Scientist: The target is a guanylate cyclase domain-containing protein from Pseudomonadota.

Target sequence: MSMLAVNRLTPDGEDADRQFRSHAPLDRFDPTRTNVSPSIRKAITEVSAIEAIVLTVDIRRSSCVLKESIDIPQYAKILDDFVAEFRTVLHYHGGWFDKFTGDGFICYWLVENPFTDHMDTVLDFCCSVMDNFRTYYYPAFVANMRNEPEGIGLSIGVDAGPCYLTPIVGDLTIIGSPIVGAVRMCDSCPPYHLLLNAYPGSRLMEGMTEFCGRLSEDLSYQVERKSVASKEYPQGQLAYAVEFFRKGQRLFF

Starting binder: MKKLKYFLKNYLKYFLRLLKKMFKKFIKRGNVGEFKDFFSPSLKIFSKHVKNFKELEKKRERRR

The two are predicted to dock like this:
């Protein structure tokens, strides 16, 4: 068994020696979060509620990307690179990685500051990964495909609320209704959109409103409130839809 | 050739935006060392992606 098998493309950028750190249990689960505040560390230890902002990020049409790939090993390499870079960008934005789901990601921020400060960080992350996917990974996937179908892009669903962090089979796992809510938002989300499970008076509503009040120097977006139907909420949930695009960007071709 | 030029333009813009964002973040903290720890690995990733995309476009052009 190799104790030195280290993914050099991990989000924290740390190399080979990470596996030799053997101190606190939290270090084992997420070494980049070893300086978590005492209150968060206590909440993890006691499995008590921590407010979190949860993201589900999916690649739309991912099965089509696989089916149309000419060189399957190359597809796998591009995907592996994307997962590694996603984790790196997430780390620099202070987010926690939960898991890669095969065609998507679950990640979260633990609320330790005013909620709107966390929302600014989360939304900056969303802009960064959307921009990263649009400018590199989408073209990289397509360069290895027989045909370029419509509808390939990232969809991001967002929810927030009390969650619990606990080891499950040795892996620190986030649990809570916000994960389910984020998944539902993501499932209804078009490519290059962000849907937030927001309603009047919610902290997500406040955070989104404050974000929209600032101009992005290099990025434009459209914001629309809409009702999003799902199997569990067939009458719909109120959500904010955000579409991202570059100022002055031309269509590809 | 046209897709490569478009890629280089857009990906460079993305990379510069990321650097600007992180520079602002680390300057607020007064920690130039932290920015250097971000910058060097990020530059390696950028260079790798430019190389990889050039190779993918060459493969695609040969198929057509």
């Amino acid at each position: 068994m190799s104790m030195l098998a280290v993914n050099r493309l991990t989000p924290d950028g740390e190399d080979a020696d990470r596996q030799f750190r053997s101190h606190a249990p939290l270090d084992r689960f997420d070494p980049t979060r070893t300086n978590v505040s005492p209150s968060i560390r206590k909440a993890i230890t006691e499995v008590s509620a921590i407010e979190a902002i949860v993201l589900t990020v999916d690649i739309r049409r991912s099965s089509c990307v696989l089916k149309e790939s000419i060189d399957i090993p190359q597809y796998a390499k591009i995907l592996d690179d994307f997962v590694a870079e996603f984790r790196t960008v997430l780390h620099y934005h202070g987010g926690w990685f939960d898991k890669f789901t095969g065609d998507g990601f679950i990640c979260y921020w633990l609320v330790e500051n005013p909620f709107t400060d966390h929302m600014d960080t989360v939304l900056d992350f969303c802009c960064s990964v959307m921009d990263n996917f649009r400018t590199y990974y989408y073209p990289a996937f397509v360069a290895n495909m027989r045909n370029e179908p419509e509808g390939i892009g990232l969809s991001i669903g967002v929810d927030a609320g009390p969650c619990y962090l606990t080891p499950i089979v040795g892996d620190l796992t986030i649990i809570g209704s916000p994960i389910v809510g984020a998944v539902r938002m993501c499932d209804s989300c078009p490519p290059y959109h962000l849907l937030l499970n927001a309603y009047p008076g919610s902290r997500l509503m406040e955070g989104m409103t404050e974000f929209c009040g600032r101009l992005s120097e290099d990025l434009s977006y459209q914001v629309e409130r809409k009702s999003v139907a799902s199997k569990e909420y067939p009458q719909g949930q109120l959500a904010y839809a955000v579409e991202f695009f570059r100022k002055g960007q031309r269509l590809f071709f | 050739m046209k897709k490569l030029k478009y890629f280089l333009k857009n990906y460079l813009k993305y990379f510069l935006r990321l650097l600007k964002k992180m520079f602002k973040k680390f300057i607020k903290r007064g920690n130039v060392g932290e920015f250097k720890d971000f910058f060097s690995p990020s530059l390696k990733i950028f260079s790798k992606h430019v190389k990889n995309f050039k190779e993918l476009e060459k493969k695609r052009e040969r198929r057509r």

Colleague: All structures and binding changes here are computational predictions, not observations.

Scientist: What does H49V do, in the binder's second helix?

Colleague: Predicted affinity decreases sharply. The histidine hydrogen-bonds to the target's E85, Y136 and Y137 and also rests against Y136. The variant has no reliable placement, but valine's side chain cannot form hydrogen bonds, so losing that network is a likely cause.

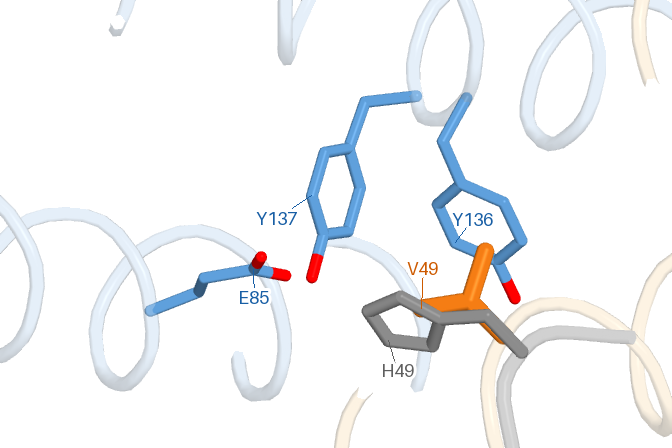
H49V overlaid on the earlier pose, with the old side chain gray, the new one orange, and target residues E85, Y136 and Y137 blue. These views use one predicted model apiece and draw its polar contacts as dashes; a bond that most other predictions lack is treated as absent in the text.

Scientist: And Y14W, in the first helix?

Colleague: It decreases predicted affinity. Tyrosine lies against the target's D131, N132 and T135. Tryptophan is still aromatic but may be too broad for that spot, though the variant's pose is too uncertain to tell.

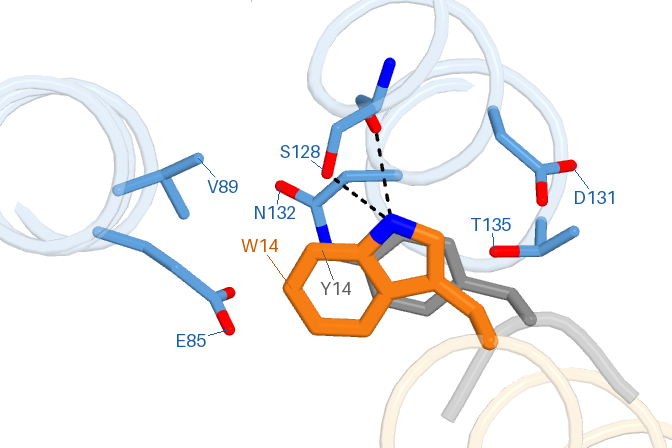
Y14W with target residues D131, N132 and T135.

Scientist: What about K25E/D37Y/F38L together?

Colleague: A large decrease in predicted affinity follows. Originally the binder's K25 hydrogen-bonds to the backbone of target Y92, while F38 packs against that tyrosine and D37 grazes it. Glutamate cannot donate lysine's hydrogen bond and leucine lacks the ring, but with combined edits and no dependable pose, no single culprit emerges.

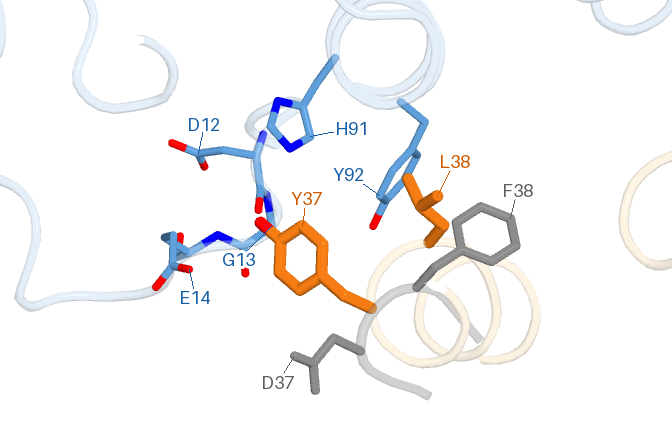
D37Y/F38L overlaid on the earlier pose, near target H91 and Y92.

Scientist: How does a smaller residue fare at binder position 14, with Y14T?

Colleague: Predicted affinity decreases steeply, and the binder's placement is uncertain. Threonine is probably too short to cover the target's D131, N132 and T135. Since tryptophan costs less, the position seems to favor a ring, preferably of tyrosine's size.

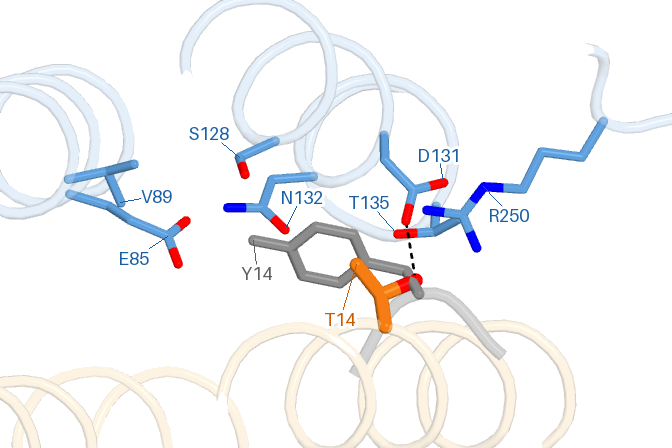
Y14T with target residues D131, N132 and T135.

Scientist: What happens with K20N, in the first helix?

Colleague: Predicted affinity decreases. The lysine has no consistent contact with the target and the variant has no settled pose, so contacts don't explain this. Asparagine's weaker helix preference or the lost positive charge might matter.

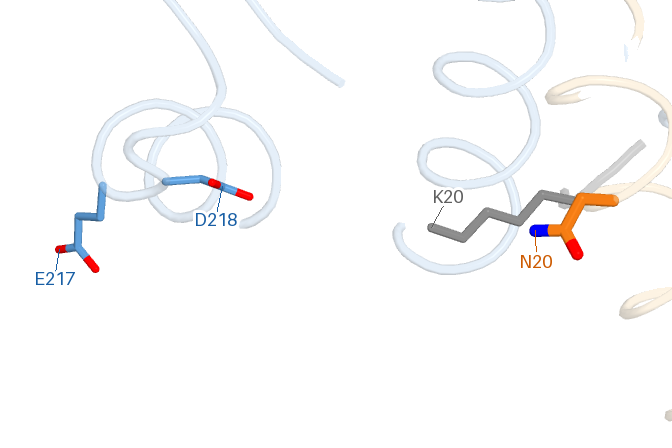
K20N with target residues E217 and D218.

Scientist: And Y6I/M22Q/R29K?

Colleague: That combination decreases predicted affinity. Of these binder residues, only M22 steadily touches the target, at Y92. Polar glutamine may suit that ring less than methionine does, but the edit isn't isolated and the new contacts can't be trusted.

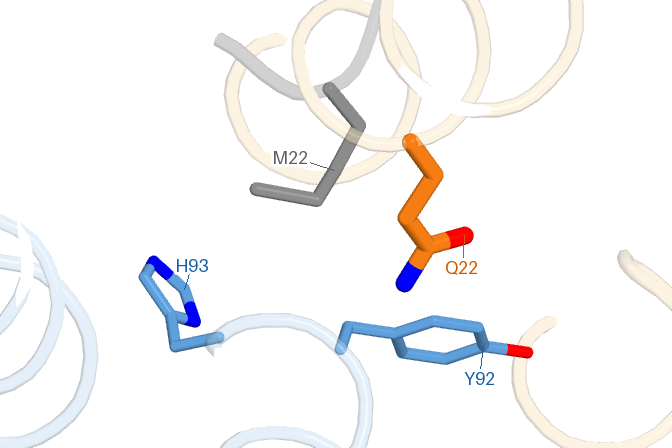
M22Q beside target Y92 and H93.

Scientist: What if binder position 49 takes a larger ring, with H49W?

Colleague: The decrease in predicted affinity is large, and no clear binding arrangement appears. Tryptophan can donate a hydrogen bond, but probably cannot reproduce histidine's fit among the target's E85, Y136 and Y137. As with valine, the compact polar ring is gone.

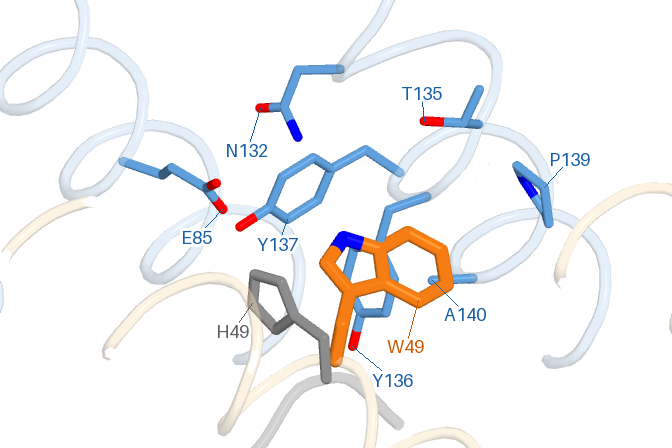
H49W overlaid on the earlier pose, with target E85, Y136 and Y137.

Scientist: What does F38I do on its own, in the second helix?

Colleague: Predicted affinity decreases. Phenylalanine packs against the target's Y92, and isoleucine keeps the hydrophobicity without the flat face. That suggests an aromatic partner is useful here, although the variant's pose is unresolved.

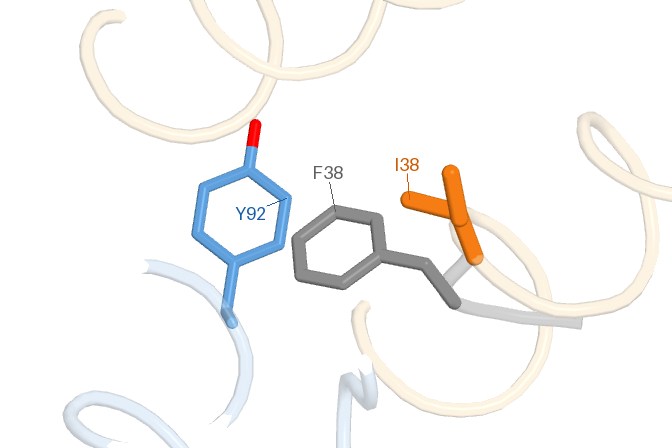
F38I beside target Y92.

Scientist: How about N52Y, farther along that helix?

Colleague: It brings a marked decrease in predicted affinity. Asparagine only brushes the target's K77 and Y136. The model cannot place the variant with confidence, but a light contact need not mean spare room, and tyrosine may crowd the interface.

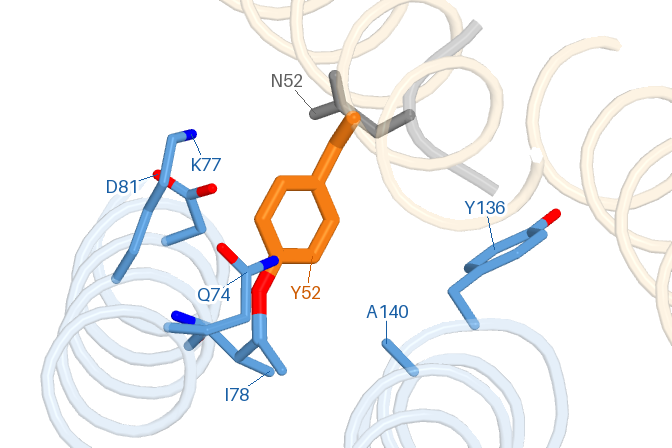
N52Y with target K77, D81 and Y136.

Scientist: And Y6L/F7I/K21E, all in the first helix?

Colleague: Predicted affinity decreases, so the starting design remains the running best. Its Y6 has no steady contact, F7 leans on target Y136, and K21 lies against target D124 while hydrogen-bonding to S128. Glutamate could be repelled by D124, and isoleucine gives up a ring contact. The pose is uncertain and the effects can't be separated.

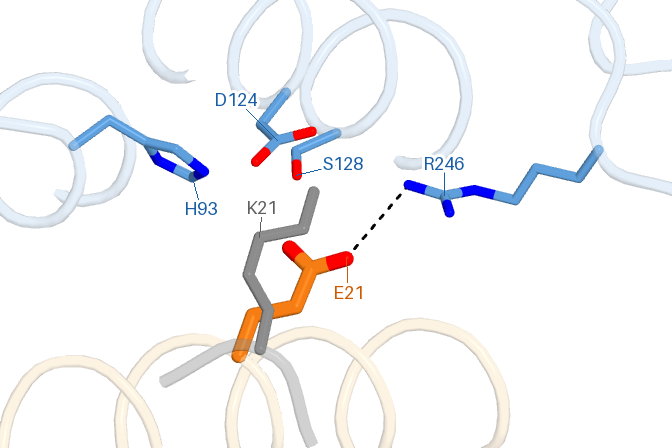
K21E with target D124 and S128.

Scientist: What about swapping lysines for arginines in that helix, with K3R/K21R/K25R?

Colleague: Predicted affinity increases greatly, making this the running best. Where K3 only skimmed the target's E148, R3 hydrogen-bonds to the backbone of target P139. R21 keeps the hydrogen bond to S128, packs against C127 and S128 in place of D124, and adds a salt bridge to D131. R25 retains the bond to the Y92 backbone and also rests on H93. The binder shifts, and its M22 meets target H93 too.

Scientist: Why would that matter when the charge is the same?

Colleague: Arginine reaches farther and ends in a flat group that can both pack and donate several hydrogen bonds. That plausibly suits these acidic and backbone oxygens. All three edits carry forward, and none can be credited alone.

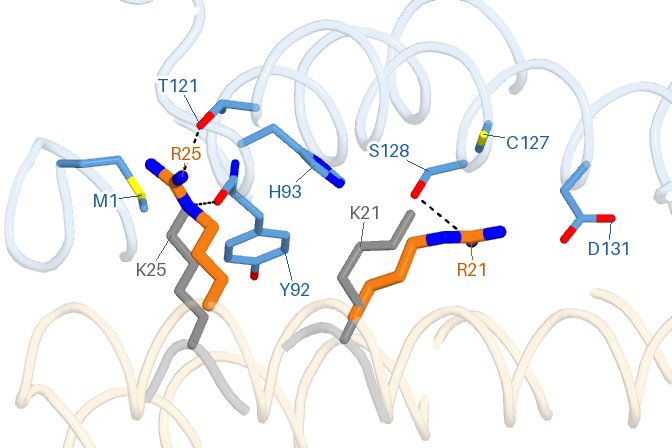
K21R/K25R with target Y92, H93, C127, S128 and D131.

Scientist: On that design, what does N31K/F38L/L56A do?

Colleague: Predicted affinity decreases substantially. Binder position 31, in the loop, has no steady contact either way, and L38 still packs against target Y92. In the second helix, L56 covers the target's Q74, I78 and A140, whereas alanine just grazes A143. The pose moves, separating binder Y11 from target T135 and binder F53 from target A140. Losing leucine's hydrophobic bulk is a plausible cause, though F38L may contribute.

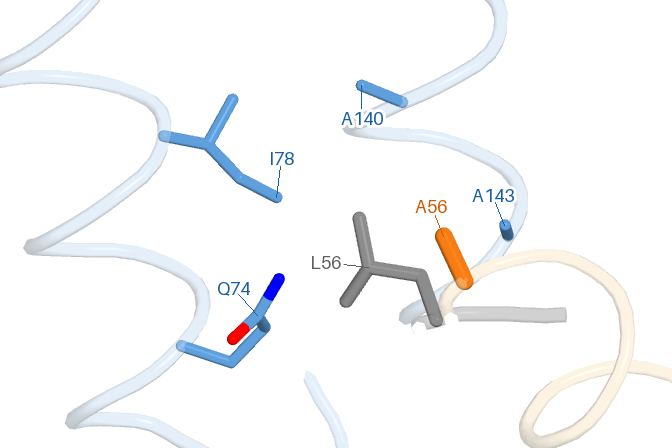
L56A with target Q74, I78, A140 and A143.

Scientist: And R21M alone?

Colleague: It decreases predicted affinity by a wide margin. Methionine settles against the target's H93 and D124, giving up arginine's packing on C127 and S128, the hydrogen bond to S128 and the salt bridge to D131. The binder's Y11 and Y14 also lose target T135, and its F53 loses A140. Length alone seems insufficient here without a positive, hydrogen-bonding tip.

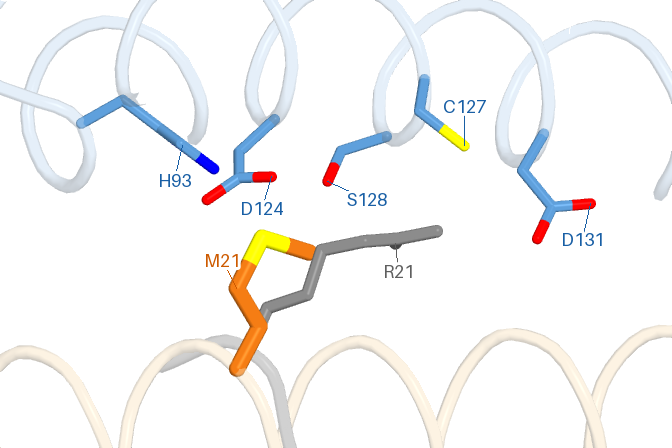
R21M with target H93, D124, C127, S128 and D131.

Scientist: What does P41V do, within the second helix?

Colleague: Predicted affinity increases, and this becomes the running best. Proline lightly touches target Y92, and valine is only in light contact with T88 and Y92. Elsewhere, though, the binder's F26 now packs against Y92 and its D37 hydrogen-bonds to it. Valine restores a backbone hydrogen-bond donor, which may regularize the helix and position those residues better.

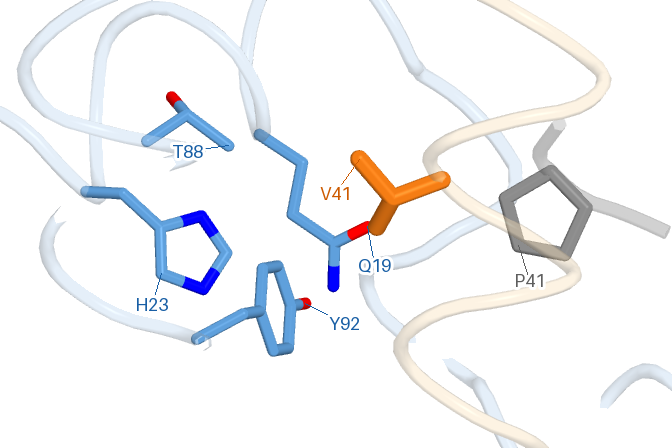
P41V with target T88 and Y92.

Scientist: And R3F/E34K/H49Y on top of that?

Colleague: Predicted affinity decreases strongly, with no convincing pose. In the running best, R3 hydrogen-bonds to the target's P139 backbone and lies against F253, E34 brushes Y92, and H49 hydrogen-bonds to E85 and Y137 while packing on Y136. Phenylalanine cannot make arginine's bond, and tyrosine may be too long to stand in for histidine. That fits the other replacements of H49, but blame can't be apportioned.

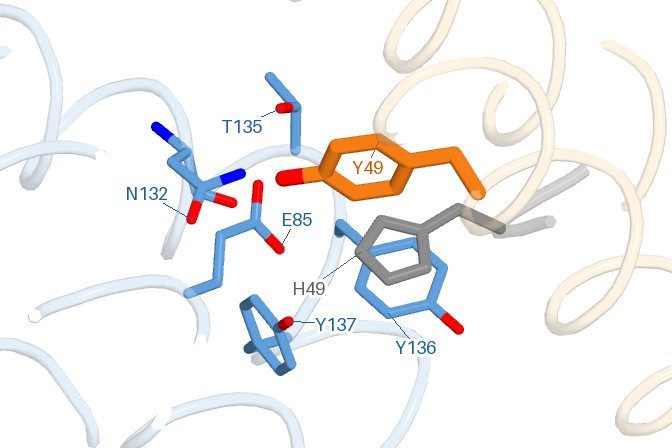
H49Y overlaid on the earlier pose, with target E85, Y136 and Y137.

Scientist: Which design is best overall?

Colleague: The one carrying K3R/K21R/K25R/P41V. Its predicted affinity is far above the starting design's, and its interface is modelled with confidence.

Final binder: MKRLKYFLKNYLKYFLRLLKRMFKRFIKRGNVGEFKDFFSVSLKIFSKHVKNFKELEKKRERRR

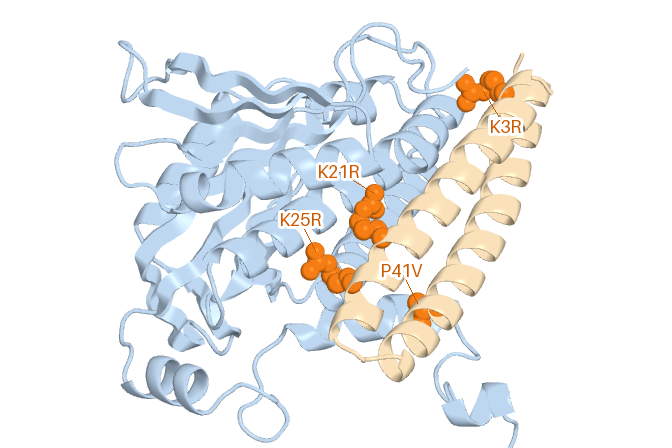
The final complex, with the target pale blue, the binder pale orange and the side chains changed from the start as orange spheres.

Scientist: So what does this target want from a binder?

Colleague: The predictions favor histidine at binder position 49, bonding to target E85 and Y137, and tyrosine at 14, against target D131, N132 and T135. They favor arginine at 21, with arginines at 3 and 25 supported only as part of that set. In the final model, R21 hydrogen-bonds to target S128, R25 to T121 and R3 to the P139 backbone, while the salt bridge to D131 comes from the binder's R17.

Around target Y92, they favor phenylalanine at binder position 38, joined by M22, F26 and D37, with valine rather than proline at 41. The binder's F7 and Y11 cover target Y136, and its F53 and L56 cover the patch around A140, though none of these four is tested alone.

The predictions argue against replacing the binder's H49 or Y14, putting a bulky ring at 52, removing the positive charge at 21 or placing asparagine at 20, and, less certainly, against shrinking L56.